A nanobody against a Jorgensenbacteria cysteine methyltransferase, mutation by mutation

A phenylalanine on one of the target's helices is the landmark of this site, an aromatic ring on a surface otherwise rich in lysine. The target is a cysteine methyltransferase from Candidatus Jorgensenbacteria, possibly just one domain of it, and the binder is a nanobody. All structures and effects on binding here are a prediction model's estimates, and none has been measured.

Target sequence: MKKKLSFKEKVWTAAKFIPPGKVSTYKEISRIINQPQAFRAVGQALNKNKNLYPPKFSGKILAGEKIPCHRVIRSSGFIGGYVKGQREKIRILKKEGVQIKNCRIDLKRFCFIFGSKNIRRFGKLK

Starting nanobody: DVQLVESGGGLVQPGGSLRLSCAASESISRLEGMAWYRQGPGEQRELVAVIFLDGFTIYADSVKGRFTISRDNAKNMVYLLMSNLRPEDTAVYYCNRGSRDPWGQGTQVTVSS

A model of the two together, with the target as the first chain:
């Protein structure tokens, strides 16, 4: 029987595809899961993941697979929240090679986009 | 660990089609998502398509409408049907269950006249 993924499960699954050394944004995640107005809810799903792993009892996530919630930030470049605090988020990102200045990341250098956009659209991410 | 083997690449003309296959060494029926990535000459690896366990799909804007990702959980296979291929689609294509090691060897797709 096919099981429908919840909003949180789609968010967590999308986050798994962001490579170390790169980041994405809450807005980009919301766009790619076809819920473009839900970027605050995306942030809550990622920033309040207490165990950094989704529940395993349904068999949806393999044991030991960690969700890289720390790789998702605000579209302004500001780090945003994290379940273990912003300092820990910064520490992990720096370990992965991301440069951070004043709690901001240069999205031109470090942003991972799930799909390319036409660069002439207003309000676009690259 | 799940071992992934890509196949189905080749040389095609612009406008042509290919079907890539990804064979998994273990059941994929419990994996929330499987994805194809690609890496062109001198480029970083980029996401091409994702398919979720419930059939929901995500495509890079550059391939949307031309590529179709699918999965066959019973056969432990993930596929990428590529149509209307362009020279910029030239790359080594990889499947993965996230952006994580180990990566397979990939399968080369070359679009050239």
């Amino acid at each position: 029987m096919k099981k429908k993924l919840s909003f949180k499960e789609k968010v967590w699954t999308a986050a798994k595809f962001i490579p170390p050394g790169k980041v994405s944004t809450y807005k980009e995640i919301s766009r790619i899961i076809n819920q473009p107005q839900a970027f605050r809810a995306v942030g809550q799903a990622l920033n309040k993941n207490k165990n950094l792993y989704p529940p395993k009892f349904s068999g949806k996530i393999l044991a030991g697979e960690k969700i890289p919630c720390h790789r998702v930030i605000r579209s302004s470049g500001f780090i945003g929240g994290y379940v273990k605090g912003q300092r820990e988020k910064i520490r992990i990102l720096k370990k992965e090679g991301v440069q951070i200045k004043n709690c901001r990341i240069d999205l031109k250098r470090f942003c991972f986009i799930f799909g390319s956009k036409n660069i002439r659209r207003f309000g676009k991410l690259k | 660990d799940v071992q992934l083997v890509e196949s189905g690449g080749g040389l095609v003309q612009p406008g042509g089609s290919l079907r890539l296959s990804c064979a998994a060494s273990e059941s994929i029926s419990r994996l929330e998502g499987m994805a194809w990535y690609r890496q062109g000459p001198g480029e970083q690896r980029e996401l091409v398509a994702v398919i979720f366990l419930d059939g929901f799909t995500i495509y890079a804007d550059s391939v949307k409408g031309r590529f179709t990702i699918s999965r066959d959980n019973a056969k432990n296979m993930v596929y990428l049907l590529m149509s209307n291929l362009r020279p910029e689609d030239t790359a080594v294509y990889y499947c993965n269950r996230g952006s994580r090691d180990p990566w397979g060897q990939g399968t080369q797709v070359t679009v050239s006249s």

Numbering runs sequentially along each chain, without any antibody scheme. That phenylalanine is target F17, and the nanobody initially surrounds it with A35, Y37, V50 and S99. CDR2 reaches target L5, K10, T13 and I32 to N34, while two CDR3 arginines pair with target E65. All mutations are in the nanobody. Each variant is built on and compared with the incumbent, the top design at that point.

1. M34Y is computed to be unfavorable. This CDR1 methionine only grazes target F17, and tyrosine does no more. Elsewhere, binder F56 picks up target I32 while binder E32 loses its packing against target I61. The ring adds bulk without adding contact, though these small changes don't clearly explain the loss.

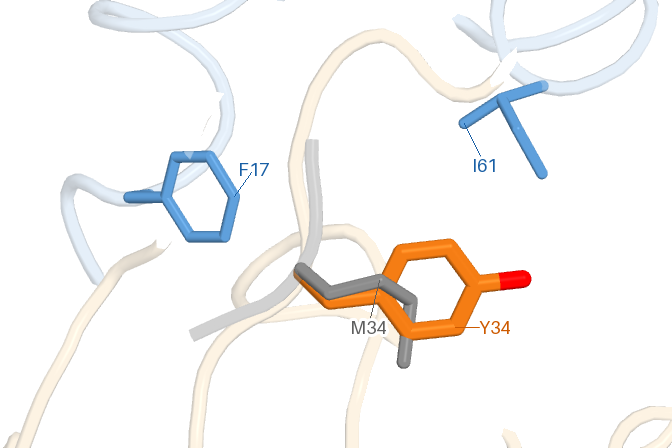
M34Y near target F17 and I61, with the old side chain in gray, the new one in orange and target residues in blue. Dashes in these pictures mark polar contacts in a single prediction; the discussion ignores those that don't recur across predictions.

2. G33Y/F56Y/I58V is a far poorer predicted binder, and the model cannot place it reliably. In the incumbent, G33 of CDR1 lies close to target T13 and F17. In CDR2, F56 rests against target K10, I33 and N34, and I58 against target I32. A tyrosine where there was no side chain could well crowd the helix, but the three mutations can't be separated.

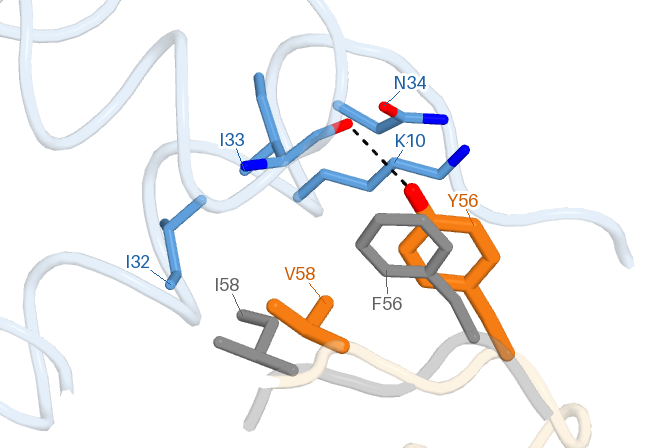
F56Y and I58V with target K10, I32, I33 and N34.

3. With F56W/R97H/G98N, predicted affinity decreases. Tryptophan only brushes target I32, I33 and N34, giving up the phenylalanine's firmer fit. In CDR3, H97 hydrogen-bonds to target E65 in place of arginine's salt bridge, and N98 leans on the same glutamate. Binder R100 also loses its bridge to E65, and binder E32 ends up near that like charge. Looser packing and weaker charge pairing may both contribute.

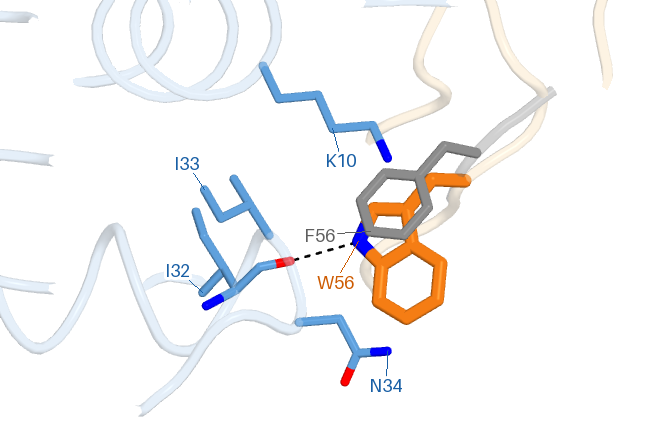
F56W with target K10, I32, I33 and N34.

4. V50W/F52L/G98D is far inferior by the score and has no dependable docked structure. It alters two CDR2 contacts together: V50 against target F17, and F52 across target L5, K10 and T13. It also puts a charge at G98, which skims target K16 and F17. Crowding, lost aromatic surface or a stiffer CDR3 could each be responsible.

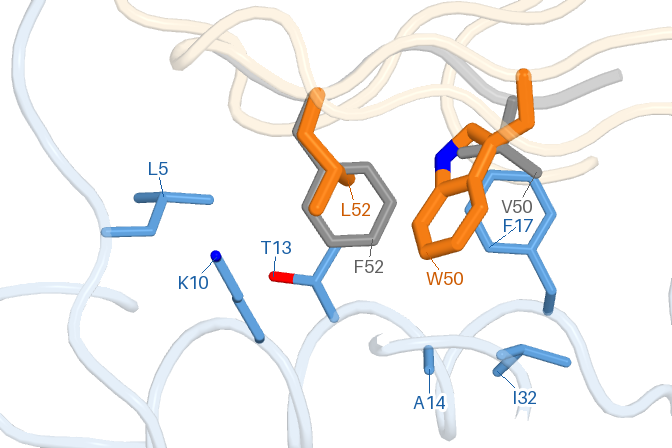
F52L and V50W with target L5, K10, T13, A14, F17 and I32.

5. R100D is computed to be favorable and becomes the incumbent. The CDR3 arginine pairs with target E65, whereas the aspartate finds a new partner in target R71. Binder L53 also gains contact with target K3. The gain comes despite binder R97 losing its own E65 bridge and binder D54 losing a hydrogen bond to the backbone of target L5. An acid plausibly suits this basic surface better than a second arginine sharing one glutamate.

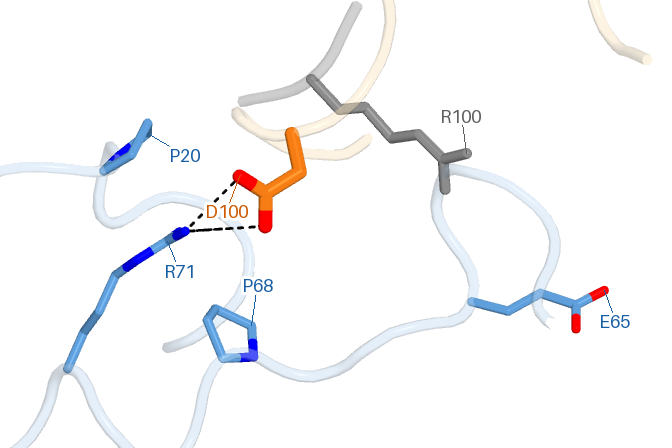
R100D with target P20, E65, P68 and R71.

6. Predicted affinity falls with F52W/S99D/D100H, and the nanobody shifts position. S99 had hydrogen-bonded to the backbone of target K16 and I18 while lying against F17 and P19. D99 leaves that spot and only just reaches target E65. H100 takes over much of the vacated site, but the R71 salt bridge is gone. W52 keeps target L5 and T13 and trades K10 for A14. The rearranged CDR3 is a likely cost, though it isn't isolated.

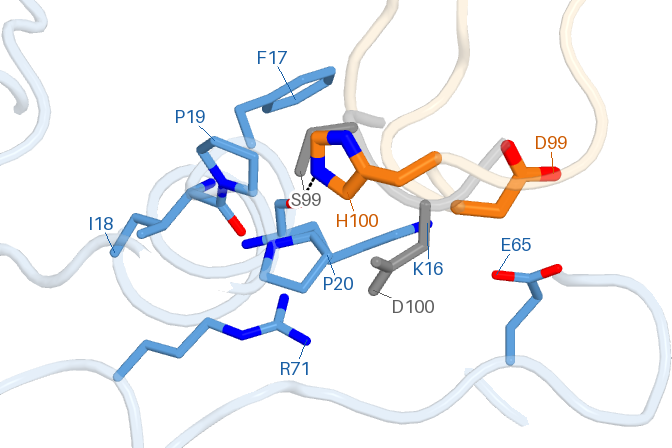
D100H and S99D with target K16, F17, I18, P19, P20, E65 and R71.

7. F52W/L53I/R97Y is a poorer predicted binder, also with a shifted pose. W52 again trades target K10 for A14, and I53 keeps leucine's contacts with target K3 and L5. Position 97 swaps a hydrogen bond to the backbone of target A63 for one to K16, and binder I58 comes off target I32. Both tryptophan variants move the nanobody, which suggests the ring is oversized, but each carries other mutations.

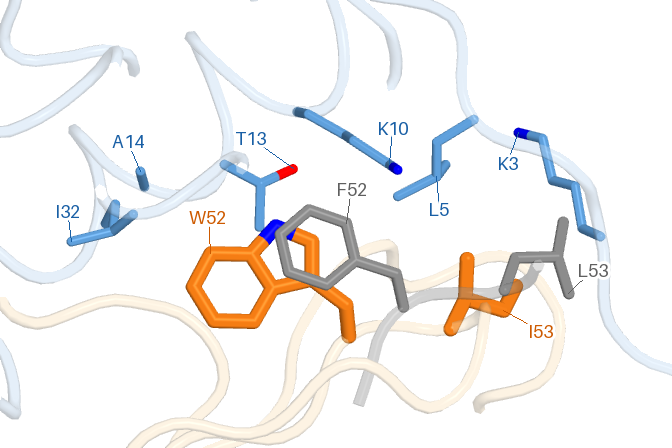
F52W and L53I with target K3, L5, K10, T13, A14 and I32.

8. F52P is computed to be strongly unfavorable, leaving no trustworthy binding mode. Proline removes the ring that spans target L5, K10 and T13. It also lacks a backbone NH and restricts the chain, so it may distort CDR2 as well.

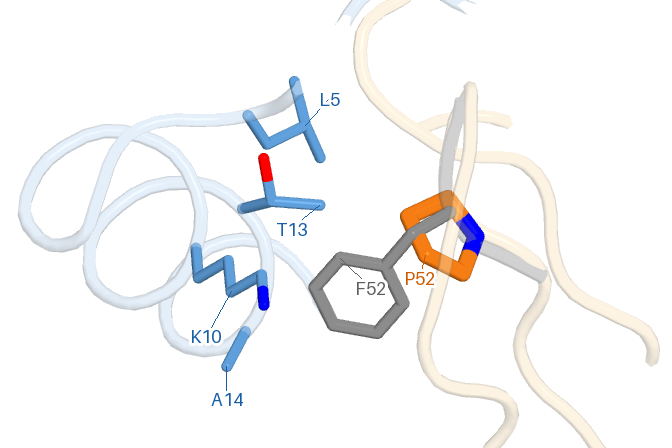
F52P laid onto the incumbent's pose, with target L5, K10, T13 and A14.

9. S99A increases predicted affinity and is carried forward. Alanine gives up serine's side-chain hydrogen bonds to the backbone of target K16 and I18. It keeps the main-chain bond to K16 and the fit against F17 and P19. Binder D54 regains its bond to target L5, and binder E32 moves away from the like charge of target E9. A methyl may simply suit the space beside two nonpolar rings, since a hydroxyl must shed water to sit there.

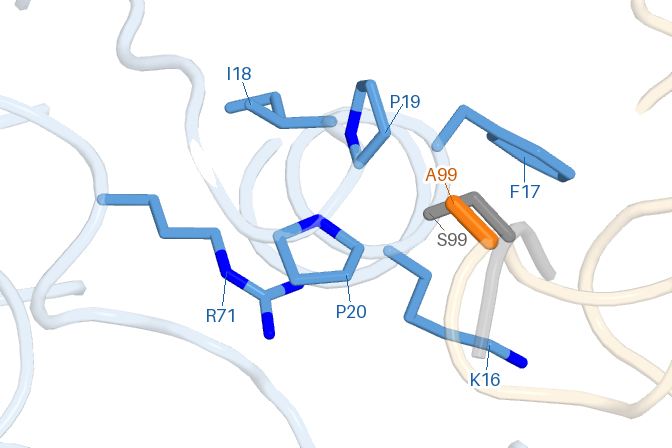
S99A with target K16, F17, I18, P19, P20 and R71.

10. D100T is inferior by the score. The salt bridge to target R71 disappears, and the neutral threonine finds no lasting partner. As a single mutation, this is good evidence that the aspartate's charge pairing matters.

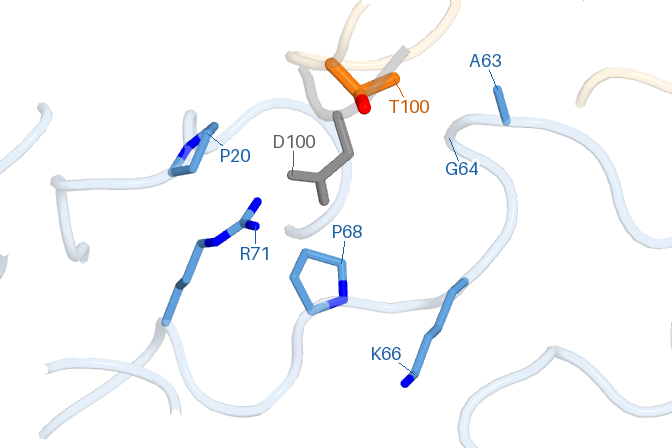
D100T with target P20, A63, G64, K66, P68 and R71.

11. L53D lowers predicted affinity. The CDR2 leucine lies against target K3, but aspartate makes no stable contact, despite the lysine's opposite charge. Binder E32 also loses target T13, and binder F56 loses target N34. Leucine is probably using the lysine's hydrocarbon stem, which a short carboxylate cannot do well.

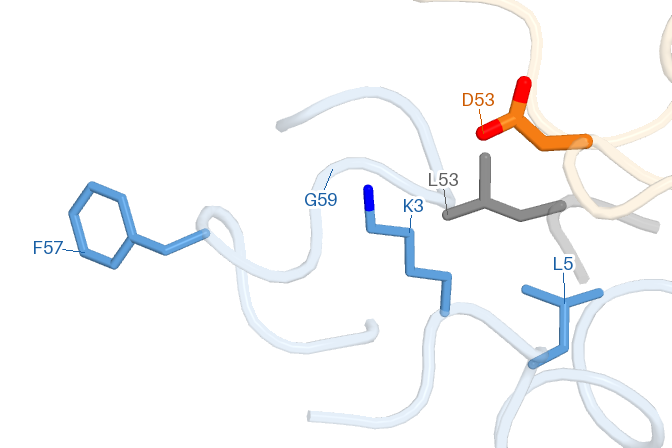
L53D with target K3, L5, F57 and G59.

12. V50R is a much poorer predicted binder, and the model finds no convincing placement for it. Valine sits directly against target F17. Arginine can stack on aromatic rings, but here its length and charge are presumably too much for a close, nonpolar space.

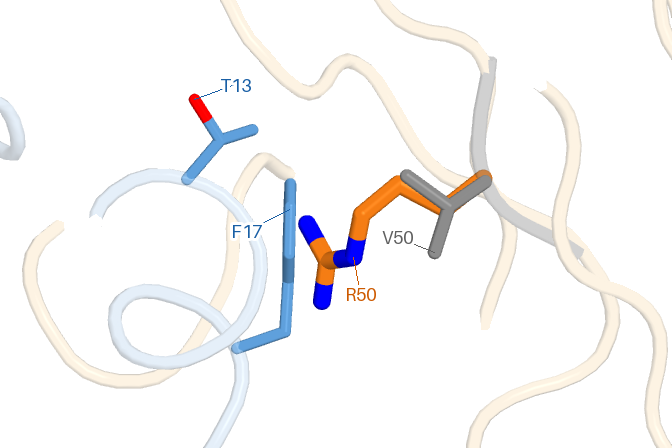
V50R laid onto the incumbent's pose, with target T13 and F17.

13. F52T is computed to be unfavorable. Threonine still reaches target L5 but loses K10 and T13, and a new backbone hydrogen bond between binder R97 and target K16 doesn't compensate. The penalty is milder than with proline, consistent with threonine losing surface while sparing the loop's shape.

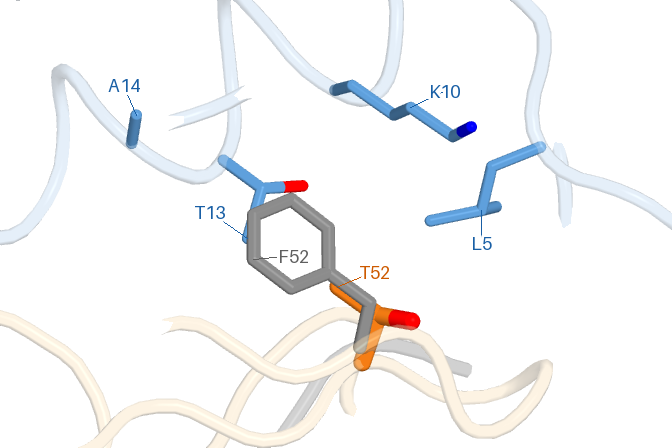
F52T with target L5, K10, T13 and A14.

14. L31I/E32L/M34L is superior by the score and takes over as incumbent. In CDR1, L32 keeps glutamate's contact with target T13 and adds P54. I31 lightly touches target E65, where leucine by now has no consistent contact, and L34 grazes F17 as methionine did. Framework D61 gains a main-chain hydrogen bond to target G115. Replacing a charge with a hydrophobe at 32 is the most visible change, but no variant tests it alone.

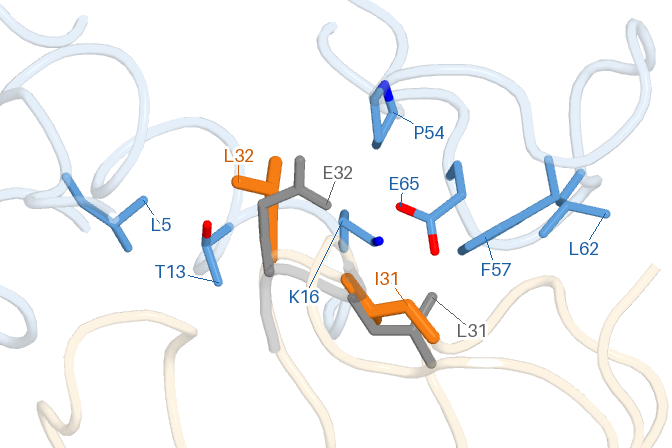
E32L and L31I with target L5, T13, K16, P54, F57, L62 and E65.

15. L34F leaves predicted affinity about unchanged, so the incumbent keeps its leucine. Both side chains make only glancing contact with target F17, and framework L47 loses its contact with that ring in the variant. Position 34 seems to offer little extra interface for an aromatic to claim.

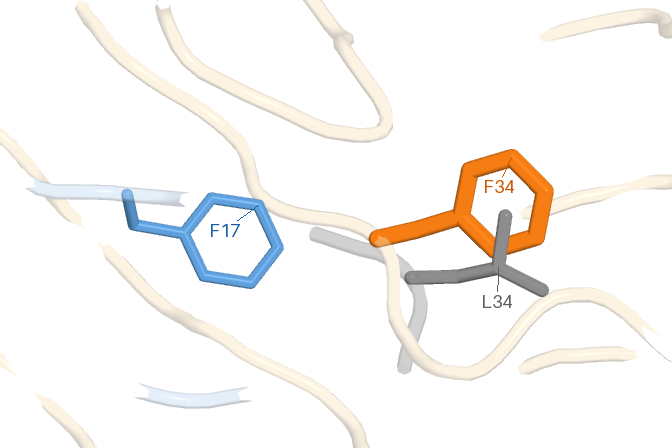
L34F beside target F17.

16. D54H is a poorer predicted binder. The CDR2 aspartate rests on target L5, and histidine keeps that contact while adding K2 and K3. More contact doesn't help here. One possible reason is that a negative charge is worth more beside this lysine-rich tail, even without a defined salt bridge.

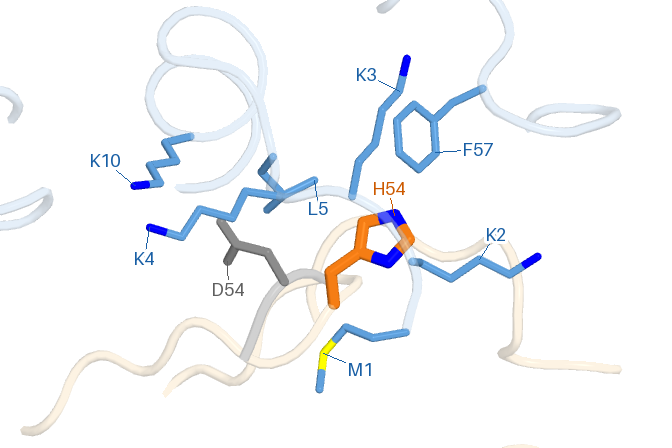
D54H with target M1, K2, K3, K4, L5, K10 and F57.

17. I31W/G33L/G98A sharply decreases predicted affinity, and no reliable complex emerges. I31 had only slight contact with target E65, while both glycines sit at the edge of target F17. Their light contacts may mean there is little room for a side chain, or the loops may need glycine's flexibility. The tryptophan could also be at fault.

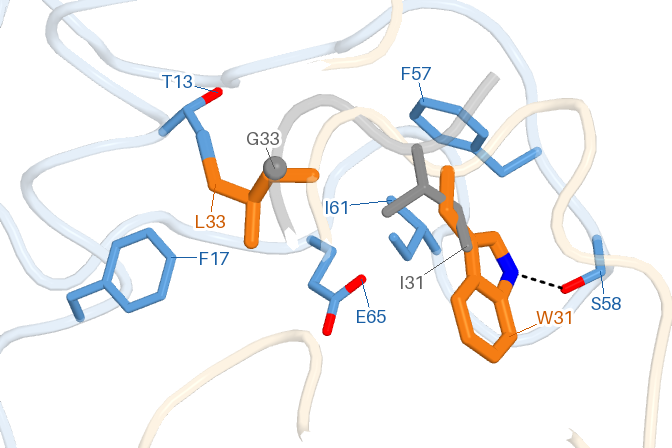
G33L and I31W with target T13, F17, F57, S58, I61 and E65.

The best design overall is variant 14, which carries L31I/E32L/M34L/S99A/R100D. It is a far better predicted binder than the starting nanobody, and its interface is modelled with confidence.

Final nanobody: DVQLVESGGGLVQPGGSLRLSCAASESISRILGLAWYRQGPGEQRELVAVIFLDGFTIYADSVKGRFTISRDNAKNMVYLLMSNLRPEDTAVYYCNRGADDPWGQGTQVTVSS

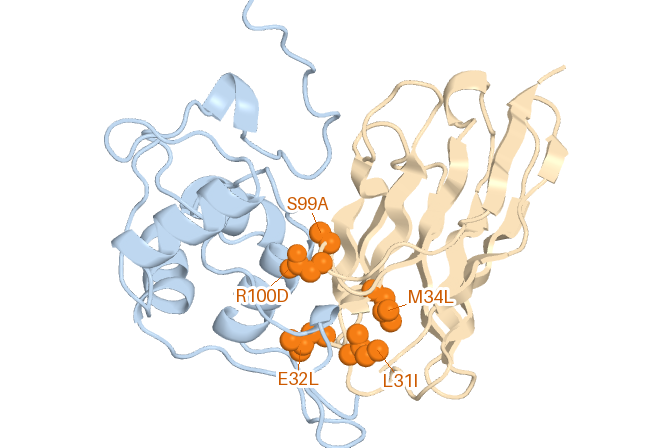
The final complex, with the target in pale blue, the nanobody in pale orange and side chains that differ from the start as orange spheres.

The predictions favor a close, nonpolar fit around target F17, supplied by binder A35, Y37, L47, V50 and A99. Y37 and A99 also hydrogen-bond to the target's backbone. Alanine is preferred to serine at 99, and arginine at 50 is heavily penalized. Phenylalanine is the best residue tried at 52, where it covers target L5, K10, T13 and A14. Leucine suits 53, and the favored CDR1 has another at 32, against target T13 and P54. Binder F56 and I58 cover target I32 to N34, and the framework extends the interface to target F112 through K117, though neither patch is tested in isolation.

Charge is favored in specific places: aspartate at 100 for target R71, and aspartate over histidine at 54. The final model also pairs binder R97 with target E65. The predictions argue against an acid at 53, proline or threonine at 52, and tyrosine at 34. Be cautious, too, with tryptophan at the interface and with replacing G33 or G98. Every such variant scores lower, although each includes other mutations.